The surface covered by this nanobody lay on a polymerase beta nucleotidyltransferase domain-containing protein from Saganbacteria, whose sequence here may represent a single domain. It comprised a helical stretch bearing aromatic side chains, neighbouring strands with acidic and hydrophobic residues, and the loops around them. All structures and outcomes reported here came from a structural model, and they remain plausible predictions that no experiment has checked.

The target sequence was: MRSAMIADEKTIKNSIEFIKDKISPEKIYLFGSYAKGNPTAASDLDFLIIKTTTLPKHKRAWPLYSLDKSKKIGFPIGIDFIVYTPEEFNIQINEPNSLAGEVARTGKLLYERK

The starting nanobody was: EVQLVESGGGLVQPGGSLRLSCAASGSISGIRAMAWYRQAPGKGRELVAGITRYGSEPYADSVKGRFTISRDNAKNTLYLQMNSLRPEDTAVYYCAFGLRANFKPGAMDYWGQGTLVTVSS

Predicted starting complex, target first:
């Protein structure tokens, strides 16, 4: 018997370590319903990841969507991985309705490389 | 409710190209993931290529550099451009849409009927 589940703190911590292992980011933000504190069983985990890279946006998250790695984060959780460069984040932070603006208002910084 | 209809499959020689289309009817405003899967005889259904609401495009290693996923939001249509086709690409290709950003086959909510691609000399 399987039910939809809200991701717990262990799942969030495992997701952070997975992202760090795969793409070595500068920062990881949580945003969306989990960051606002009102997730439902239907909610995805939403991560905005800051990484210096020359890759185009659509290729940056490929390693994060591997099927083998979904076992380590848990089933049946939906997870959005969005990767911006620092420059892209800083340019967009003041744009109306941008993702960077949403993260600035309601997101949580969960990891920052020192 | 979303209904998905694939088209564009057929017989093609090795090295050839095909473009698959997946027309969606109904509202897609809640869709977080769109993907193509394939299933060869005697094998499980595997992710070929996906696209998330935010534009990430994961690909299976076996098709990277040869296949390109894309979508046309105005037409509610998902595409798979398949170049440099090989006999091992022979399979039934399925379009799927999901309400979660999760590409496991069991996590997808809506499936098309499939379109056969045969790569053979």
């Amino acid at each position: 018997m399987r039910s939809a589940m809200i991701a717990d703190e262990k799942t969030i911590k495992n997701s952070i370590e997975f992202i760090k292992d795969k793409i070595s980011p500068e920062k990881i933000y949580l945003f969306g319903s989990y960051a606002k504190g009102n997730p439902t069983a239907a909610s995805d985990l939403d991560f905005l990841i800051i990484k210096t890279t020359t890759l185009p946006k659509h290729k940056r998250a490929w390693p994060l969507y591997s099927l083998d790695k979904s076992k380590k984060i848990g089933f049946p959780i939906g997870i959005d991985f969005i990767v911006y460069t620092p420059e892209e984040f800083n340019i967009q932070i003041n744009e109306p309705n941008s993702l960077a603006g949403e993260v600035a208002r309601t997101g949580k910084l969960l990891y920052e490389r020192k | 409710e979303v209904q998905l209809v694939e088209s564009g499959g057929g017989l093609v020689q090795p090295g050839g190209s095909l473009r698959l289309s997946c027309a969606a009817s109904g509202s897609i405003s809640g869709i977080r993931a769109m993907a193509w899967y394939r299933q060869a005889p005697g094998k499980g259904r595997e992710l070929v290529a996906g696209i998330t609401r935010y534009g990430s495009e994961p690909y299976a290693d076996s098709v990277k550099g040869r296949f390109t996923i894309s979508r046309d939001n105005a037409k509610n249509t998902l595409y798979l451009q398949m170049n440099s086709l090989r006999p091992e690409d022979t399979a039934v290709y399925y379009c799927a849409f999901g309400l979660r950003a999760n590409f496991k086959p069991g996590a997808m909510d809506y499936w098309g009927q499939g379109t056969l691609v045969t790569v053979s000399s």

Trial 1 swapped P to G at position 58 in CDR2 and K to R at position 104 in CDR3, and the design ranked higher than the start. Binder P58 had rested on target Y65, whereas glycine only grazed W62. Where the lysine had lain against target F75, arginine packed on L67 and P76 and hydrogen-bonded to S70, as suits a flat group rich in hydrogen-bond donors. Binder R32 also gained a salt bridge to target D46. Neither swap could be credited alone, and both entered the running best.

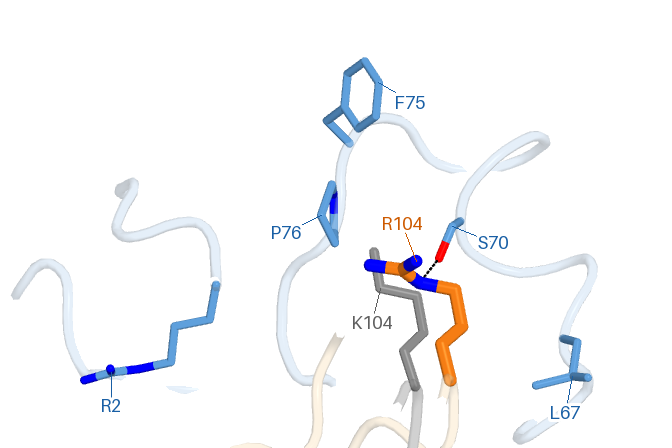
K to R at position 104, with the old side chain in gray, the new one in orange and target R2, L67, S70, F75 and P76 in blue. In every panel, a dashed line is a polar contact in that particular model; the text counts only contacts that most of the models share.

Trial 2 combined Y to S at position 59 in CDR2 with N to A at position 102 in CDR3, and predicted affinity was essentially unchanged. Either residue at 59 merely brushed target W62. Alanine gave up the asparagine's hydrogen bond to the backbone of target I77, suggesting that this bond was dispensable. Neither swap was kept.

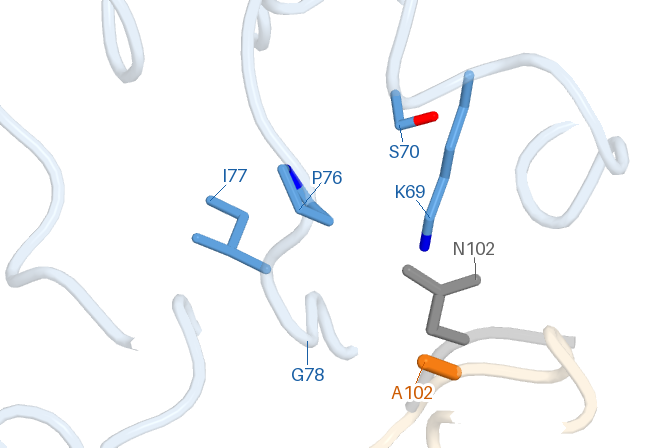
N to A at position 102, beside target P76, I77 and G78.

In trial 3, R to Y at position 104 was predicted to destabilize the complex and was dropped. Tyrosine settled against target F75, abandoning the arginine's contacts with L67, S70 and P76. Aromatic packing apparently could not replace that mixture of packing and hydrogen bonding.

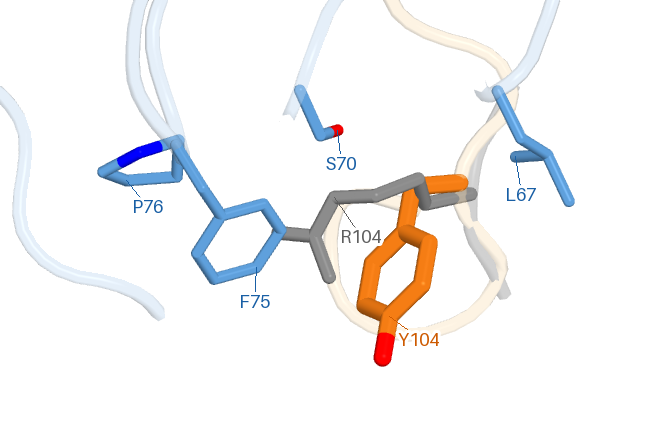
R to Y at position 104, among target L67, S70, F75 and P76.

Trial 4 swapped R to L at position 100 in CDR3, and predicted affinity fell. Although close to the like charge of target R2, the arginine had formed a salt bridge with D44 and a hydrogen bond to the backbone of A41. Leucine simply leaned on R2. The polar bonds probably outweighed the repulsion, and arginine stayed.

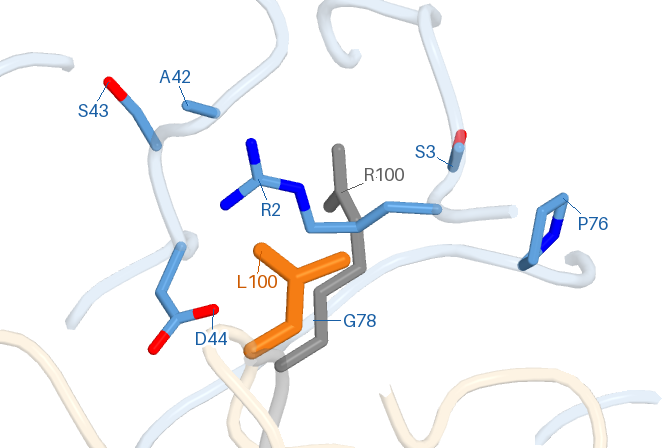
R to L at position 100, near target R2, A42, D44 and G78.

With G to N at position 58 and F to I at position 103 in CDR3, trial 5 ranked far lower and was discarded. The model could not place this variant reliably, so its contacts were unknown. Binder F103 had packed against target W62 and Y65, and losing its ring may have mattered, as may adding a side chain at 58 beside W62.

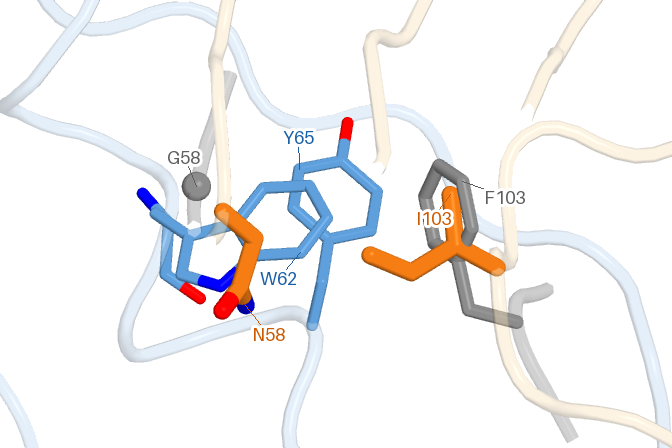
F to I at position 103 and G to N at position 58, with the variant laid onto the earlier design's pose beside target W62 and Y65.

Trial 6 made the CDR3 swaps R to G at position 104 and D to P at position 109, and it ranked lower. Glycine only skimmed target F75, having no side chain to reach L67, S70 or P76. Proline removed the salt bridge from binder D109 to target R2, and binder R32 lost its bridge to target D46. Any of these losses could have contributed, and the running best stood.

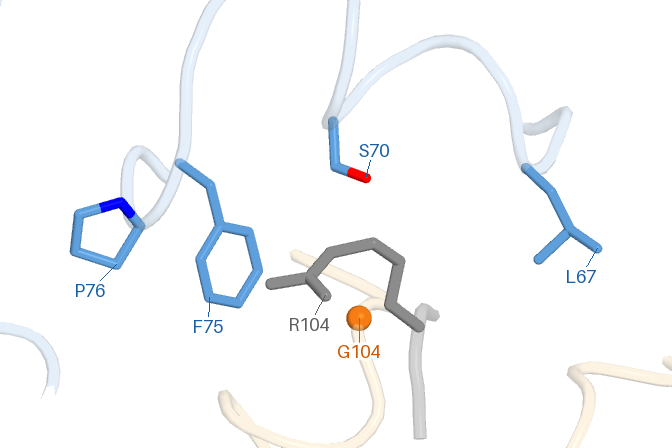
R to G at position 104, with target L67, S70, F75 and P76.

In trial 7, S to T at position 56 in CDR2 was predicted to stabilize the complex. Serine had made only glancing contacts, whereas threonine packed against A61, W62 and Y65 on the target helix. Its extra methyl group probably filled a small hydrophobic gap without sacrificing the hydroxyl. Binder framework residue L47 also came to rest on W62, and the swap was carried forward.

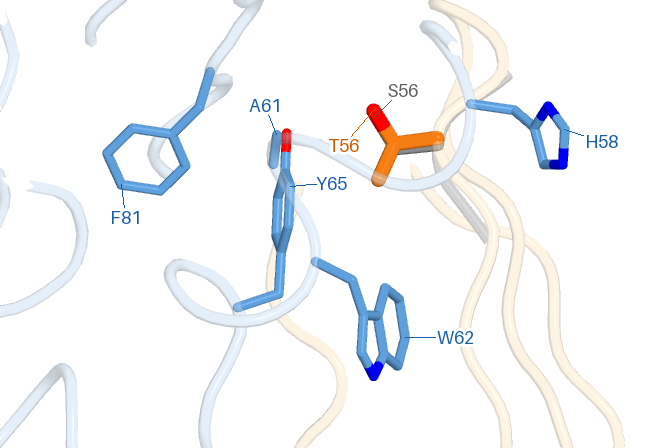
S to T at position 56, with target H58, A61, W62, Y65 and F81.

Trial 8 paired T to K at position 52 in CDR2 with G to S at position 106 in CDR3, and predicted affinity fell sharply. No dependable pose emerged. Binder T52 had sat against target Y65, while binder G106 had no lasting contact. A long, charged lysine may have fitted poorly, although losing glycine could also have disturbed CDR3. Both swaps were rejected.

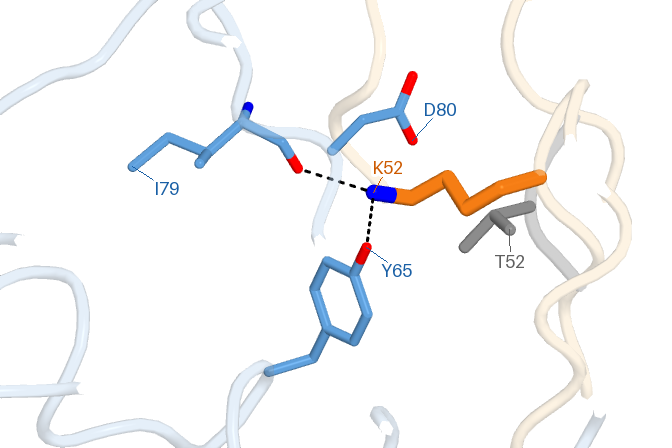
T to K at position 52, near target Y65, I79 and D80.

Trial 9, R to H at position 32 in CDR1, ranked far lower. The arginine had formed salt bridges with target D44, D46 and D80, while histidine offered only hydrogen bonds to D44 and D80. Because histidine is shorter and mostly neutral, this isolated swap suggested that the acidic cluster called for both reach and positive charge. Arginine was retained.

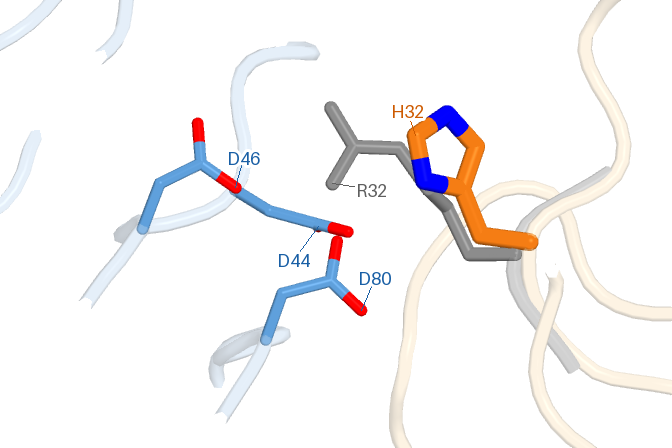
R to H at position 32, facing target D44, D46 and D80.

In trial 10, the CDR2 swaps R to P at position 53 and Y to V at position 59 lowered predicted affinity and were set aside. Proline lost the arginine's faint contact with target D80, and binder V59 gained a backbone hydrogen bond to target W62. These contacts did not readily explain the decline, though proline may have strained the loop.

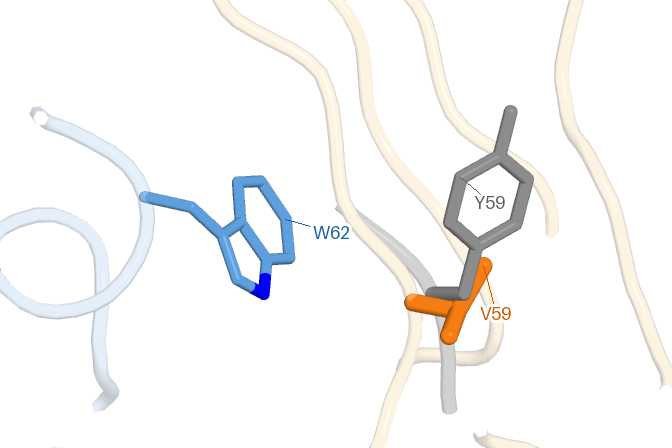
Y to V at position 59, beside target W62.

Trial 11 swapped T to S at position 56 and R to I at position 100, a pair predicted to destabilize the complex. Serine surrendered the close fit against the target helix. Isoleucine lay against target R2, I77 and G78 but lost the hydrogen bond to the A41 backbone. Undoing trial 7 might alone have explained the result, and neither swap was kept.

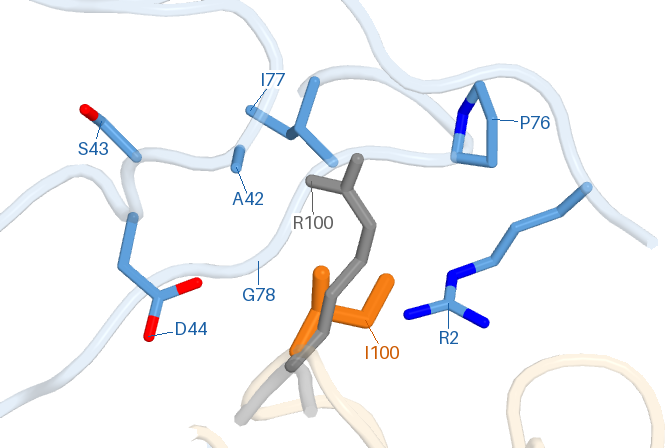
R to I at position 100, among target R2, D44, I77 and G78.

After G to Y at position 50 in CDR2 and R to W at position 104, trial 12 ranked far lower, leaving the running best in place. Binder G50 had been just within reach of target W62, and binder R104 had rested on target L67. The variant's placement was uncertain, so crowding by the large rings remained a conjecture.

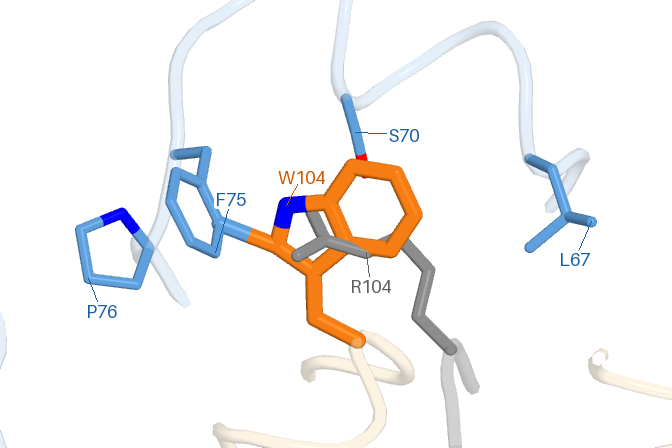
R to W at position 104, with target L67, S70, F75 and P76.

Trial 13 introduced T to N at position 52 and R to W at position 100, and was predicted to destabilize the complex greatly. Again the model found no convincing arrangement. The swaps put at risk the threonine's packing on target Y65 and the arginine's bond to the backbone of target A41, but their effects could not be separated. Both were discarded.

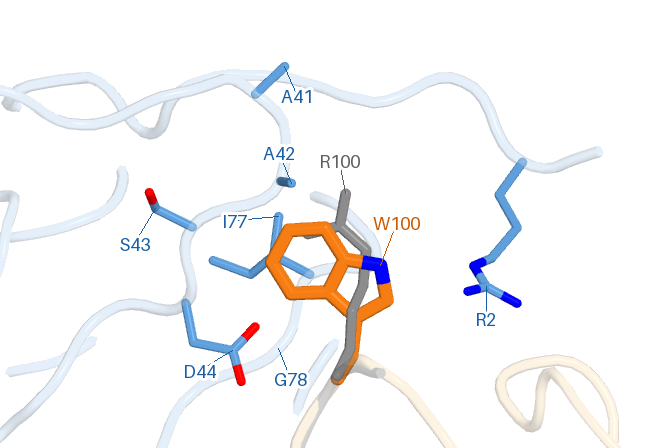
R to W at position 100, with the variant laid onto the earlier design's pose near target R2, A41, A42 and D44.

Trial 14 made the CDR2 swaps G to Q at position 55 and G to F at position 58, and predicted affinity fell steeply. Glutamine, like glycine, only grazed target H58. Phenylalanine packed on target W62 and Y65, and binder Y59 and K64 gained contact with W62, but binder L47 and T56 lost theirs. The ring may have displaced a better arrangement, or the loop may have needed its glycines, which were retained.

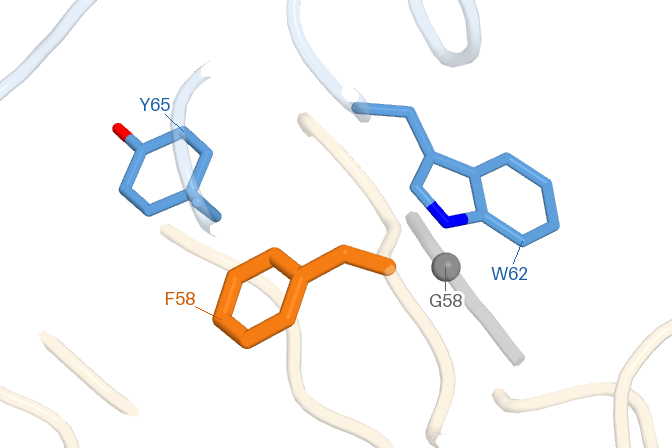
G to F at position 58, beside target W62 and Y65.

Trial 15 swapped R to N at position 100 and N to T at position 102, and predicted affinity rose. Binder N100 hydrogen-bonded to target D44 and the A42 backbone and packed against D44 and I77. Unlike leucine, it kept polar bonds while removing the positive charge near target R2, a plausible reason for the gain. Threonine exchanged a bond to the target I77 backbone for packing on G78, and binder R104 gained a hydrogen bond to the backbone of target P76. The swaps joined the running best together, their separate shares unknown.

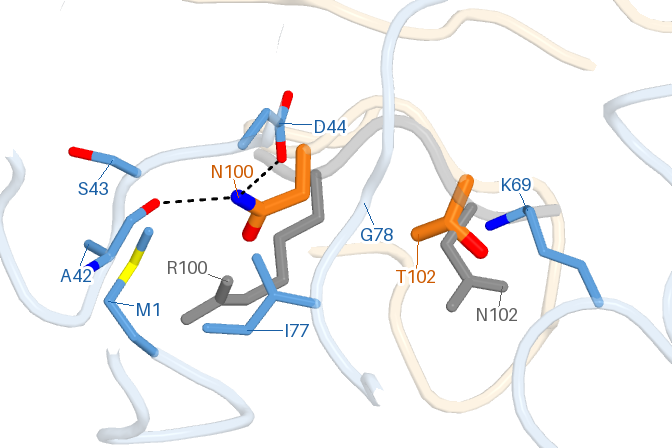
R to N at position 100 and N to T at position 102, with target A42, D44, I77 and G78.

In trial 16, A to M at position 101 and A to W at position 107, both in CDR3, ranked far lower and were not adopted. Methionine preserved the backbone bonds to target D44 and I79 and added packing on D44 and Y65, while tryptophan spread over R2, P76 and I77. Binder R104 lost its bond to P76, but the contacts hardly explained so large a drop. The added bulk may have strained the loop.

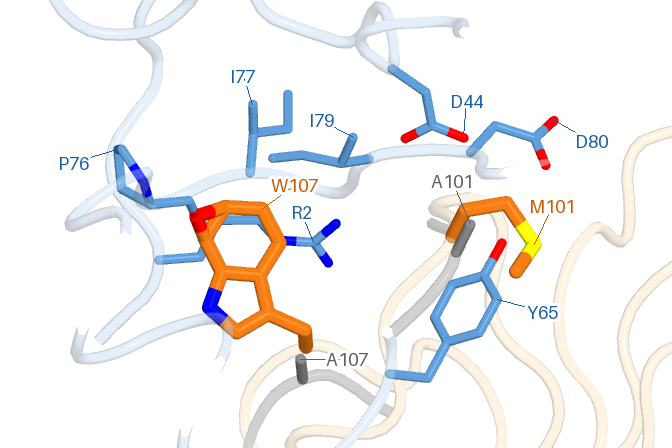
A to M at position 101 and A to W at position 107, with target R2, D44, Y65, P76, I77, I79 and D80.

Trial 17 combined Y to F at position 54 in CDR2 with L to I at position 99 in CDR3, and was predicted to stabilize the complex. Without its hydroxyl, the ring kept its contacts with target D80 and I82 and also reached target F31 and L99, a hydrophobic patch likely to suit phenylalanine. Binder I99 made only light contacts. Salt bridges also appeared from binder R53 to target D46 and D80, and from binder D109 to target R2. Both swaps were carried forward, neither having been tested alone.

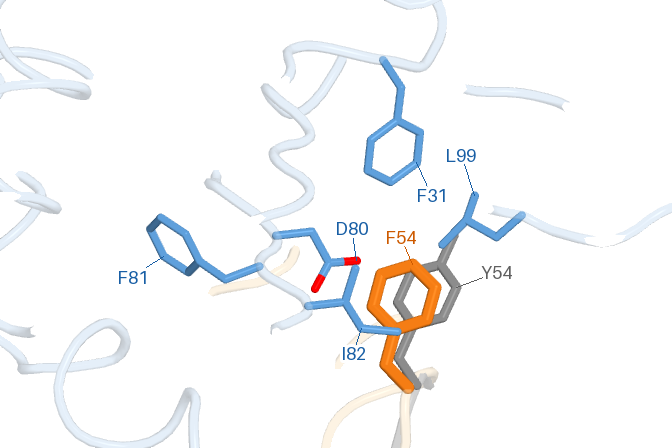
Y to F at position 54, among target F31, D80, F81, I82 and L99.

Trial 18 swapped Y to K at position 59 and R to P at position 104, and ranked far lower than the running best. Lysine lost the tyrosine's slight touch on target W62, and proline met target L67 but could not donate a hydrogen bond to P76. Further away, binder F54 withdrew from target F31 and L99, and binder R53 lost its bridge to target D46, suggesting a wider shift. Neither swap was kept.

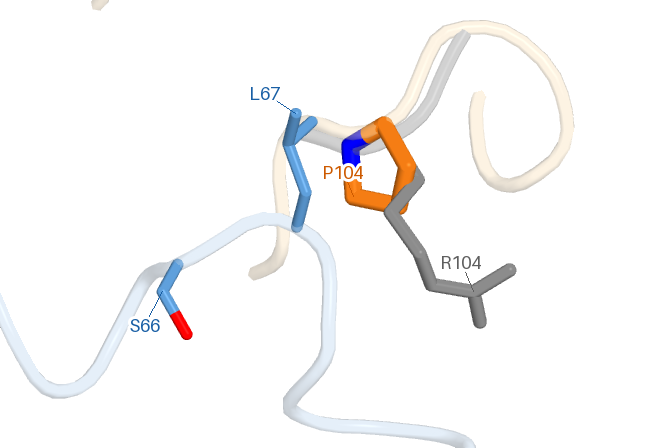
R to P at position 104, with the old binder laid onto the new pose beside target S66 and L67.

The best design overall came from trial 17. It carried F54, T56, G58, I99, N100, T102 and R104 in place of the original residues, ranked far higher than the start and had a confidently predicted interface.

Its sequence was: EVQLVESGGGLVQPGGSLRLSCAASGSISGIRAMAWYRQAPGKGRELVAGITRFGTEGYADSVKGRFTISRDNAKNTLYLQMNSLRPEDTAVYYCAFGINATFRPGAMDYWGQGTLVTVSS

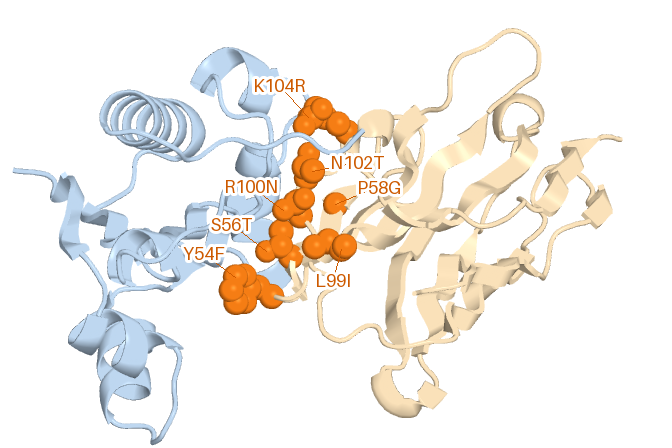
The whole final complex, with the target in pale blue, the binder in pale orange and the side chains that differ from the start as orange spheres.

Taken together, the predictions favored positive charge against the target's D44, D46 and D80, supplied above all by binder R32 and supported by R53. On the target helix around W62 and Y65, they favored threonine at binder position 56 within a close-fitting group of L47, T52 and F103, with glycine at 58. Phenylalanine at binder position 54 appeared to suit the hydrophobic patch of target F31, I82 and L99. In CDR3, the preferred pattern was a neutral, polar side chain at 100, a small residue at 101 whose backbone paired with target I79, arginine at 104 near target P76 and aspartate at 109 opposite target R2.

The predictions argued against histidine at binder position 32, hydrophobic side chains at 100 and giving up the arginine at 104. On the weaker evidence of paired swaps, they also discouraged new prolines in the loops, replacing T52, and adding bulk where the binder had glycine or alanine, even when the larger side chain touched more of the target.